# Editing a nanobody against a Bacillota cold shock domain

The target is a cold shock domain-containing protein from Bacillota.

Target sequence: MKGTVKWFSAKRGYGFLVDADGIDYFVHYSEIQSEGFKTLRNNMEVSFMVEEDEKGRSIAKCVVPISEETSEEE

Starting nanobody, numbered sequentially along the chain: QVQLQQSGGGLVQAGGSLRLSCAASGRTSSPAIVGWFRQAPGKEREFVGGIRRIFGTTTYADSVRGRFTISRDDAKATVYLQMNSLKPEDTAVYYCATDRNNRAYIDFEDLDIWGQGTQVTVSS

Computed backbone of the complex, before any changes:
């Protein structure tokens, strides 16, 4: 799936994504697939997977930055 | 803001069937979660069942499992509650509900946007 980072807190270790349908997803820092610090920037485009937790809720997994603005990693 | 418009309902004989509709409009036509609830006179509102959009997962209260089915028509932005083998104890006002922030990770008990309600009456 593709989505946009709504916000992410490196201090708290989690944040939220939104997809094209306006659905809001929880993301834990351990799911971020980037080099160095596991963090995301607001409005960054990402690719991610969705899994059901034990309550059937949808959570984001395997989050990969795909924004053309990935130059912020430089 | 998302709005939910309900339709269907009415009077039916025991053993009959009805289909309720819950159409989403406004901020989103693609709610991440829709729950169905009912409230009989003098009773607290109770969960009937729900659907989560991402995997299409449906959940049902034990009292309706096997008789009620929830489905979704994305083209019409509508969730349906198909009620079969109706019993007099199914008589209630039925409500659909969703989350104002369209969160995929929210529980059915925390839904805060409600449809207007639809009376269902099952005669013996």
């Amino acid at each position: 799936m593709k989505g946009t980072v709504k916000w992410f807190s490196a201090k708290r270790g989690y944040g939220f994504l939104v997809d094209a349908d306006g659905i809001d997803y929880f993301v834990h820092y351990s799911e971020i697939q980037s080099e160095g610090f596991k963090t995301l920037r607001n409005n960054m485009e990402v690719s991610f997977m969705v899994e059901e937790d034990e309550k059937g809720r949808s959570i984001a997994k395997c989050v990969v930055p795909i924004s053309e603005e990935t130059s912020e990693e430089e | 803001q998302v709005q939910l418009q309900q339709s269907g309902g009415g009077l039916v004989q025991a053993g009959g069937s009805l289909r309720l509709s819950c159409a989403a409009s406004g901020r989103t036509s693609s709610p991440a979660i829709v729950g169905w609830f009912r409230q009989a006179p003098g009773k607290e509102r109770e969960f009937v069942g729900g659907i989560r959009r991402i995997f299409g997962t449906t959940t049902y209260a034990d009292s309706v499992r096997g008789r009620f089915t929830i489905s979704r028509d994305d083209a019409k932005a509508t969730v349906y509650l198909q009620m079969n083998s109706l019993k007099p104890e199914d008589t209630a006002v039925y409500y659909c509900a969703t989350d104002r922030n369209n969160r995929a990770y929210i529980d059915f008990e925390d839904l805060d946007i409600w449809g207007q309600g639809t009376q269902v009456t099952v005669s013996s």

All structures and effects described here come from a prediction model, and no binding was measured.

1. The starting nanobody is the first template, the design a mutant must beat. Its Phe55 in CDR2 lies against the target's Val50, Glu51 and Glu52, and its Arg103 in CDR3 against target Asp24. What follows from changing Phe55 to Leu and Arg103 to Thr?

Result: Predicted affinity decreases sharply, and the template stays. The model cannot place the mutant reliably. Both side chains shrink, so lost contact surface is a possible cause, but neither edit can be blamed individually.

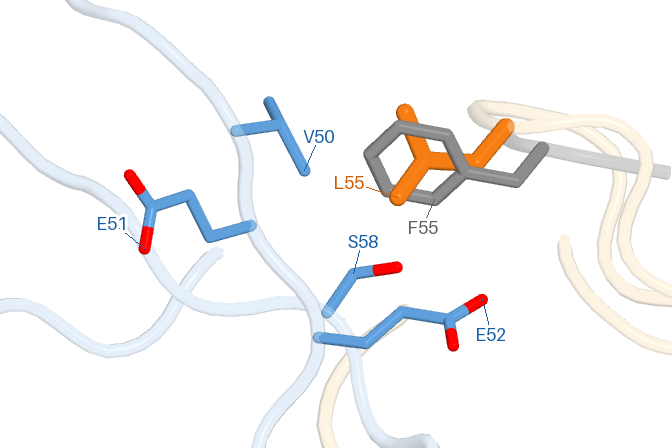
Phe55 to Leu beside target Val50, Glu51 and Glu52, with the old side chain gray, the new one orange and target residues blue. The close-ups each come from a single predicted structure, whose polar contacts are dashed; the text counts only contacts that most of the models share.

2. In CDR3, Tyr105 contacts the target's Phe16, Asp24, Tyr25 and Phe26, while Asp107 forms salt bridges with target Lys55 and Arg57. How does a mutant with Tyr105 to Pro and Asp107 to Gly compare?

Result: It scores far below the template and is dropped, with no dependable binding mode. Glycine cannot form salt bridges, and placing a rigid proline near a flexible glycine may also reshape the loop.

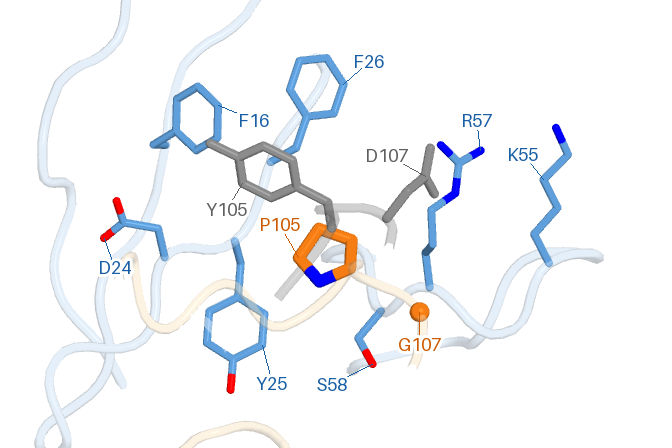
Tyr105 to Pro and Asp107 to Gly, with target Phe16, Phe26, Lys55 and Arg57.

3. Ala104 makes backbone-to-backbone hydrogen bonds with target Asp24 and Ser58 and rests against target Tyr25. Ser30 in CDR1 only grazes target Ile23, as Ile106 does target Arg57. What is the effect of Ser30 to Asp, Ala104 to Leu and Ile106 to Val?

Result: The edits are expected to reduce affinity greatly and are not kept. The mutant's position is uncertain. Leu104 is the likeliest problem, since a backbone held so near the target's strands probably leaves little room for a side chain.

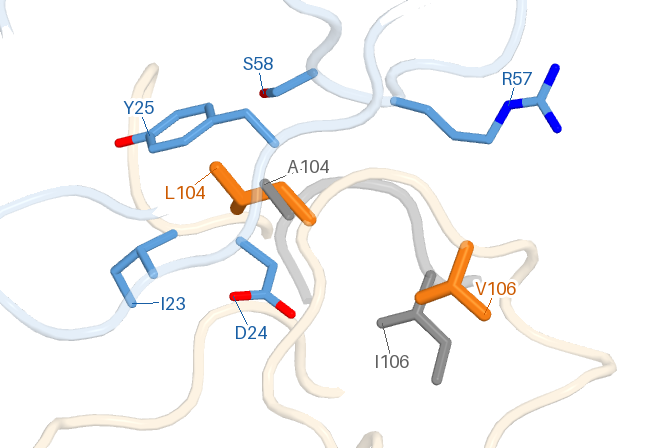
Ala104 to Leu and Ile106 to Val, with target Asp24, Tyr25, Arg57 and Ser58.

4. Ser30 sits at the fringe near target Ile23, and Phe55 covers the target from Val50 to Glu52. What happens with Ser30 to His and Phe55 to Asp?

Result: Predicted affinity decreases steeply, no convincing complex emerges, and the template stands. Asp55 would bring negative charge to a valine and two glutamates, plausibly exchanging hydrophobic contact for repulsion.

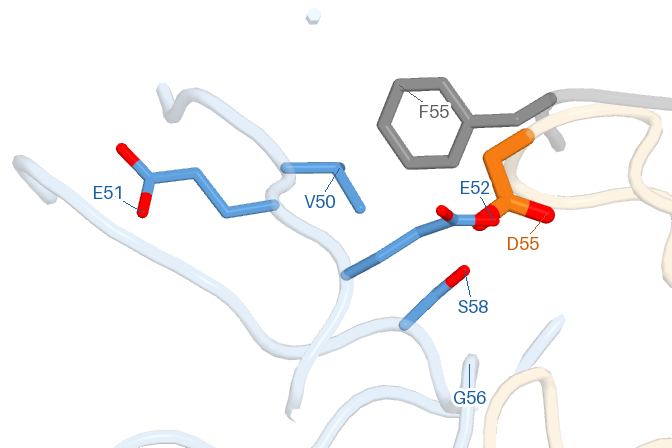
Phe55 to Asp, laid onto the template's pose near target Val50, Glu51 and Glu52.

5. Arg52 in CDR2 lies along the target's Gly56 and Arg57, and Asp107 pairs with target Lys55 and Arg57. How do Arg52 to Ser and Asp107 to Asn fare?

Result: This mutant scores far below the template, lacks a trustworthy pose and is set aside. Serine has little of arginine's reach and asparagine has no charge, so both edits may loosen the hold around target Arg57.

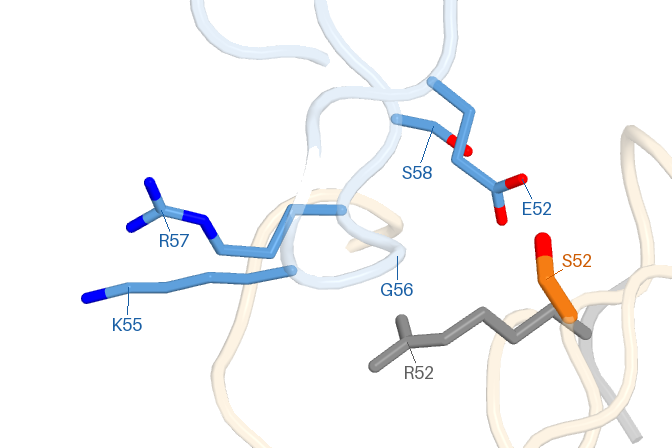
Arg52 to Ser, with target Lys55, Gly56 and Arg57.

6. Thr57 in CDR2 hydrogen-bonds to target Glu52, Phe55 meets target Val50, Glu51 and Glu52, and Ser30 brushes target Ile23. What comes of Ser30 to Ile, Phe55 to Leu and Thr57 to Ile?

Result: Predicted affinity increases, and this mutant becomes the template. Leu55 keeps phenylalanine's partners, Ile57 leans on target Glu52 without the hydrogen bond, and Ile30 has no lasting contact. Arg53 settles against target Asp21, while Ile54 exchanges target Ser58 for Met1. These contacts do not clearly explain the gain. Leu55 is tolerated here, which casts suspicion on Thr103 in mutant 1.

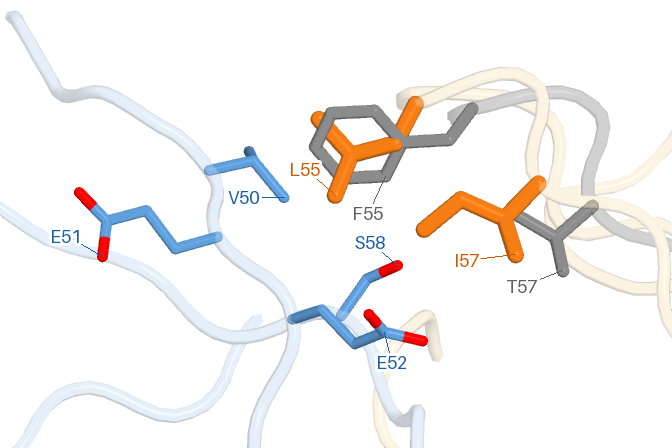
Phe55 to Leu and Thr57 to Ile, with target Val50, Glu51 and Glu52.

7. Leu55 now covers target Val50 to Glu52, and Ala104 still bonds to the backbone of target Asp24 and Ser58. Where do Leu55 to Gly and Ala104 to Pro leave the design?

Result: They are expected to reduce affinity severely, so mutant 6 remains the template. No reliable complex is found. Glycine removes the hydrophobic side chain and proline removes a backbone NH donor, and either loss could matter.

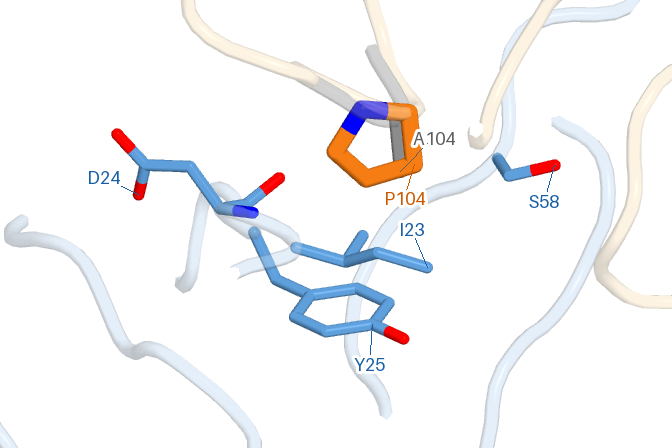
Ala104 to Pro, laid onto the template's pose beside target Asp24, Tyr25 and Ser58.

8. Ile33 in CDR1 has no persistent contact with the target, and in this template Asp107 forms a salt bridge with target Arg57 alone. What do Ile33 to Val and Asp107 to Pro do?

Result: The mutant scores below the template and is discarded. Neither new residue engages the target steadily. Ala104 also loses its bond to target Ser58, and Arg53 its close fit against target Asp21. Removing the salt bridge probably loosens CDR3, though Val33 may contribute.

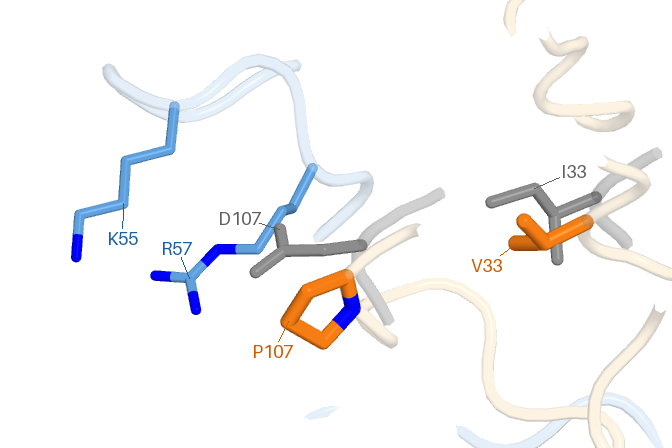
Asp107 to Pro and Ile33 to Val, with target Lys55 and Arg57.

9. Ala32 in CDR1 touches target Ile23. Arg52 lies along target Gly56 and Arg57, hydrogen-bonding to the glycine's backbone, and Tyr105 spans target Phe16 and Asp24 to Phe26. What results from Ala32 to Leu, Arg52 to Tyr and Tyr105 to Asp?

Result: A large decrease in predicted affinity leaves the template in place, and the mutant's pose is unresolved. Leu32 might crowd target Ile23, or Tyr52 might miss arginine's hydrogen bond. Three simultaneous edits leave the cause open.

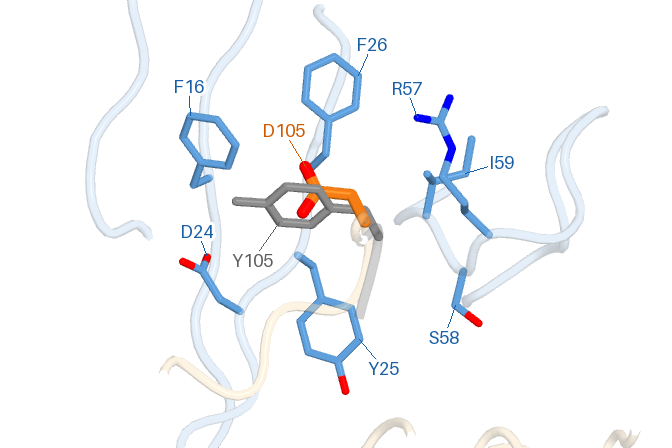
Tyr105 to Asp, laid onto the template's pose near target Phe16, Asp24, Tyr25 and Phe26.

10. Arg53 in CDR2 forms a salt bridge with Asp21 in a target loop and touches target Ile23. Arg103 lies against target Asp24. How does the design respond to Arg53 to Asn and Arg103 to Ala?

Result: It scores far below the template, cannot be positioned with confidence and is not kept. Two long, positive side chains disappear from an acidic part of the target, which probably costs both attraction and contact area.

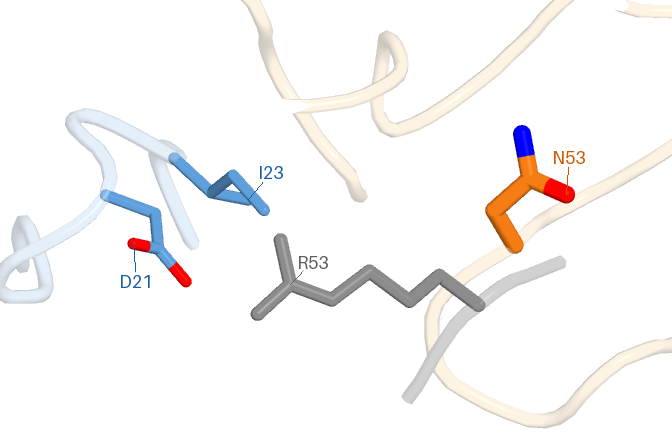
Arg53 to Asn, with target Asp21 and Ile23.

11. Ala104 holds the backbone of target Asp24 and Ser58, and Tyr105 rests on the patch containing target Phe16 and Phe26. What is the outcome of Ala104 to Gly and Tyr105 to Arg?

Result: Predicted affinity decreases greatly, the binding mode becomes uncertain, and the template is unchanged. Glycine can still make backbone bonds but gives up a methyl group and adds flexibility. Arg105 may also be repelled by nearby target Arg57.

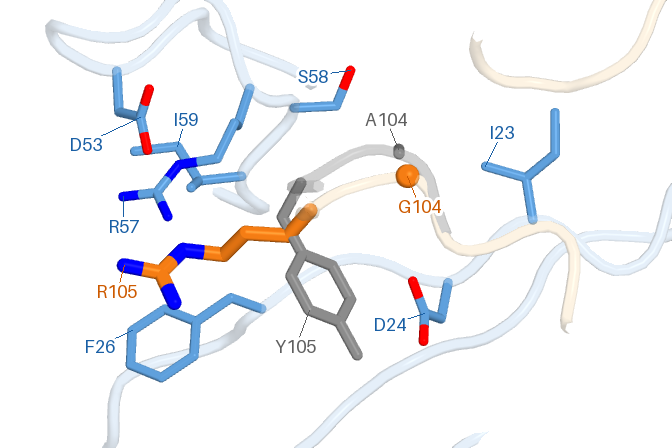
Tyr105 to Arg and Ala104 to Gly, with target Asp24, Phe26, Arg57 and Ser58.

12. Ile54 in CDR2 sits among the target's Met1, Ile23, Tyr25 and Val50, while Tyr105 contacts target Phe16, Asp24, Tyr25 and Phe26. What happens with Ile54 to Thr and Tyr105 to Asp?

Result: The pair is expected to enhance affinity and gives the new template. Thr54 keeps all its predecessor's partners except target Ile23 and adds a hydrogen bond to target Tyr25. Asp105 retains only target Phe26, but Arg103 shifts from target Asp24 to Phe16, and Ala104 nestles against target Ser58. The new bond and the rearranged CDR3 may both help. Asp105 is thus a less likely culprit in mutant 9.

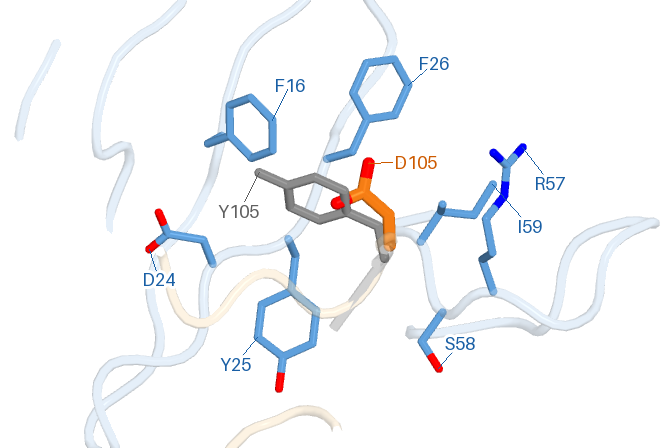
Tyr105 to Asp, with target Phe16, Asp24, Tyr25 and Phe26.

13. Ser29 in CDR1 skims target Asp21, Arg52 bonds to the backbone of target Gly56, and Thr54 bonds to target Tyr25. How do Ser29 to Val, Arg52 to Tyr and Thr54 to Ile compare?

Result: The mutant scores far below the template and is dropped, having no well-defined pose. Ile54 cannot make threonine's hydrogen bond, but earlier templates carried it. Tyr52, shared with mutant 9, is therefore the stronger suspect.

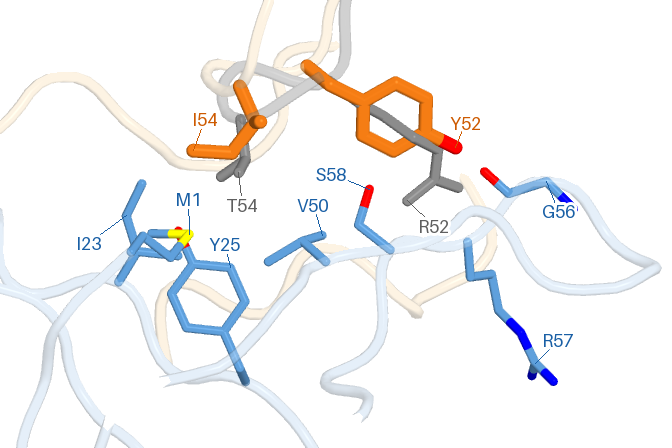
Thr54 to Ile and Arg52 to Tyr, laid onto the template's pose near target Tyr25, Val50, Gly56 and Arg57.

14. Arg53 pairs with target Asp21 and touches target Ile23, Leu55 covers target Val50 to Glu52, and Ile57 leans on target Glu52. What follows from Arg53 to Lys, Leu55 to Phe and Ile57 to Thr?

Result: Predicted affinity increases, and the mutant takes over as template. Lys53 preserves arginine's contacts, including the salt bridge. Phe55 meets target Val50 and Glu52, and Thr57 regains its hydrogen bond to that glutamate, while Asp105 slips away from target Phe26. The restored bond may help, although mutant 6 improved while losing it, so its value is uncertain.

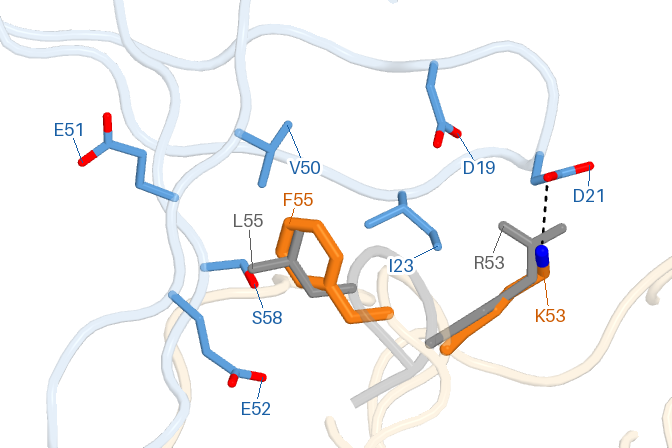
Leu55 to Phe and Arg53 to Lys, with target Asp21, Ile23, Val50 and Glu52.

15. Ala104 fits against target Tyr25 and Ser58 while keeping both backbone bonds, and Ile106 makes only glancing contact with target Arg57. What is the effect of Ala104 to Gln and Ile106 to Tyr?

Result: These edits are expected to reduce affinity markedly, and the template holds. The model finds no secure placement. Like leucine in mutant 3, glutamine is probably too large for position 104, though both mutants also alter position 106.

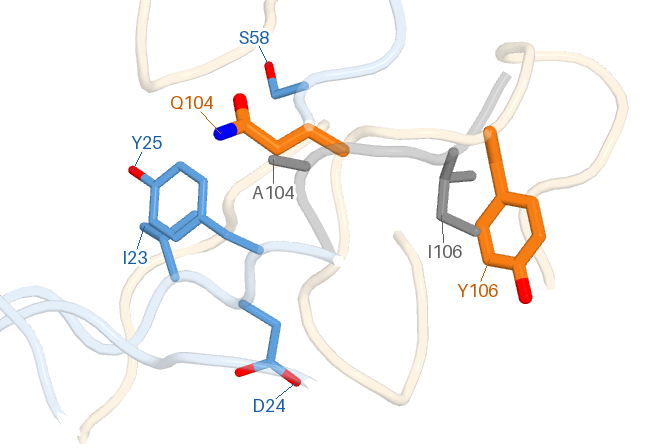
Ala104 to Gln and Ile106 to Tyr, with target Asp24, Tyr25 and Ser58.

16. Phe55 rests on target Val50 and Glu52. Ser29 grazes target Asp21, and Asp105 only brushes target Phe16, Phe26 and Arg57 to Ile59. What comes of Ser29 to Asn, Phe55 to Tyr and Asp105 to Arg?

Result: The mutant scores far below the template, with no credible pose, and is discarded. As in mutant 11, Arg105 would bring positive charge near target Arg57. The added hydroxyl of Tyr55 may also suit its site poorly.

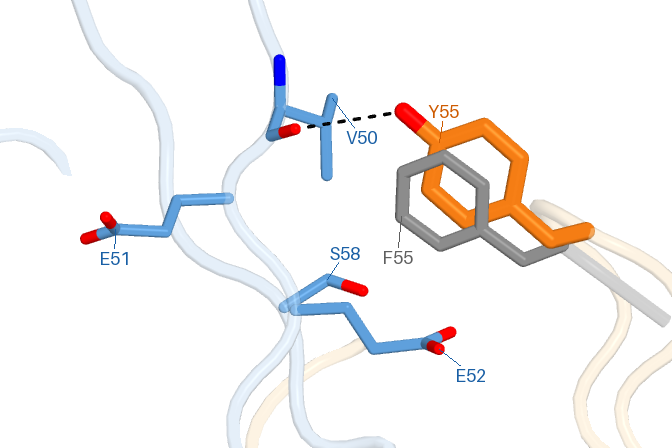
Phe55 to Tyr, with target Val50, Glu51 and Glu52.

17. Lys53 forms the salt bridge with target Asp21, Asn101 in CDR3 just reaches target Asp24, and Asp105 lies loosely near target Phe16 and Phe26. How do Lys53 to Arg, Asn101 to Arg and Asp105 to Tyr fare?

Result: Predicted affinity decreases sharply, so mutant 14 stays the template. Arg53 keeps the salt bridge and Tyr105 meets target Phe26. A few contacts appear elsewhere, while Ala104 loses its snug fit against target Ser58. Arg101 lands close to target Lys6. Since Arg53 and Tyr105 both served in earlier templates, repulsion between these positive charges is the likeliest explanation.

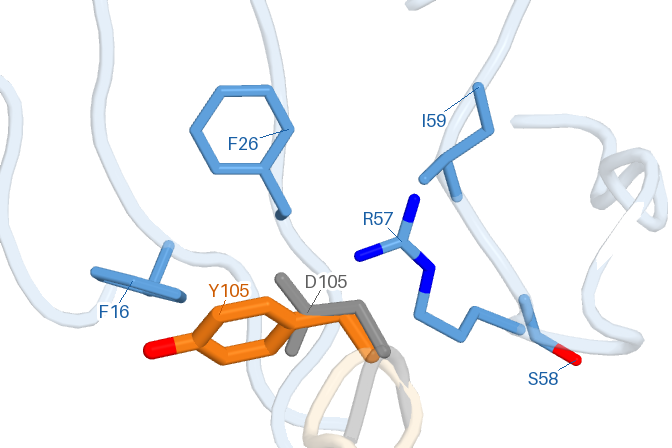
Asp105 to Tyr, with target Phe16, Phe26 and Arg57.

18. Thr54 hydrogen-bonds to target Tyr25, Ala104 to the backbone of target Asp24 and Ser58, and Asp107 pairs with target Arg57. What results from Thr54 to Ile, Ala104 to Pro and Asp107 to Glu?

Result: The combination scores far below the template and is not carried forward. Glu107 bridges to both target Lys55 and Arg57, but Ile54 loses target Tyr25, touching Val50 and Ser58. Pro104 contacts target Ile23, Tyr25 and Ser58 and keeps the Ser58 bond, yet loses the one to target Asp24, as expected without an NH. The two lost hydrogen bonds seem to outweigh the extra salt bridge.

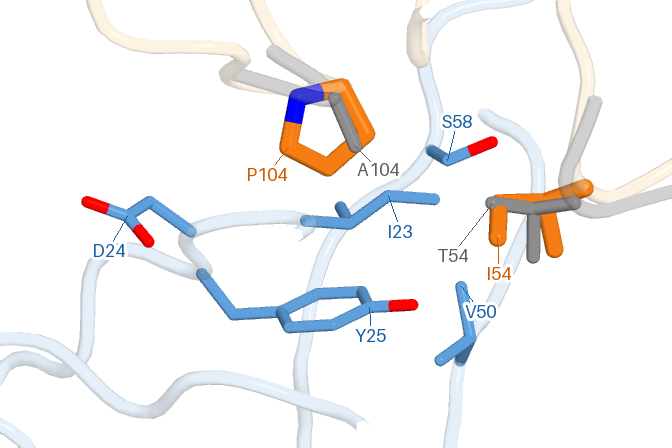
Ala104 to Pro and Thr54 to Ile, with target Asp24, Tyr25, Val50 and Ser58.

19. Arg52 bonds to the backbone of target Gly56, and Thr57 to target Glu52. Asn102 in CDR3 bonds to the backbone of target Gly22 and, through its own backbone, to that of target Asp24. What happens with Arg52 to Trp, Thr57 to His and Asn102 to His?

Result: A large decrease in affinity is predicted, no dependable complex forms in the model, and the template is retained. Three hydrogen-bonding side chains become rings with different geometry, and any of them could upset the fit.

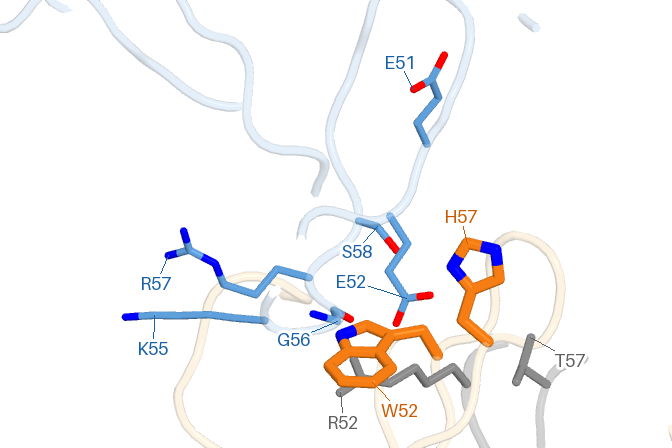
Arg52 to Trp and Thr57 to His, with target Glu52, Gly56 and Arg57.

The best design is mutant 14, which scores far above the starting nanobody and has a confidently predicted interface. Its net edits are Ser30 to Ile, Arg53 to Lys, Ile54 to Thr and Tyr105 to Asp.

Final sequence: QVQLQQSGGGLVQAGGSLRLSCAASGRTSIPAIVGWFRQAPGKEREFVGGIRKTFGTTTYADSVRGRFTISRDDAKATVYLQMNSLKPEDTAVYYCATDRNNRADIDFEDLDIWGQGTQVTVSS

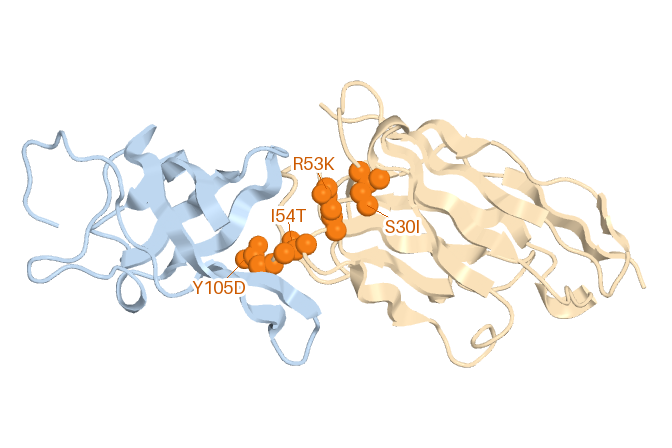
The final complex, with the target pale blue, the binder pale orange and side chains that differ from the start as orange spheres.

The predictions favor a CDR3 that bonds directly to the backbone of the target's strands. Asn102 holds target Gly22 and Asp24, and Ala104 holds target Asp24 and Ser58, apparently needing both its small side chain and its NH. Arg103 lies against target Phe16, and an acidic residue at 107 pairs with target Arg57. Position 105 accepts tyrosine or aspartate, so a large aromatic contact there appears dispensable.

In CDR2, the model favors Arg52 reaching target Gly56, lysine or arginine at 53 for target Asp21, and Thr54 bonding to target Tyr25. Position 55 suits hydrophobic phenylalanine or leucine over target Val50, and 57 takes threonine or isoleucine beside target Glu52. CDR1 adds the small Ala32 against target Ile23.

The predictions argue against replacing Arg52, Arg103 or Ala104, removing the charge at 53 or 107, putting a polar residue or glycine at 55, and placing arginine at 101 or 105 near the target's own positive charges. Every mutant combines edits, so these preferences are inferences from recurring patterns and modelled contacts.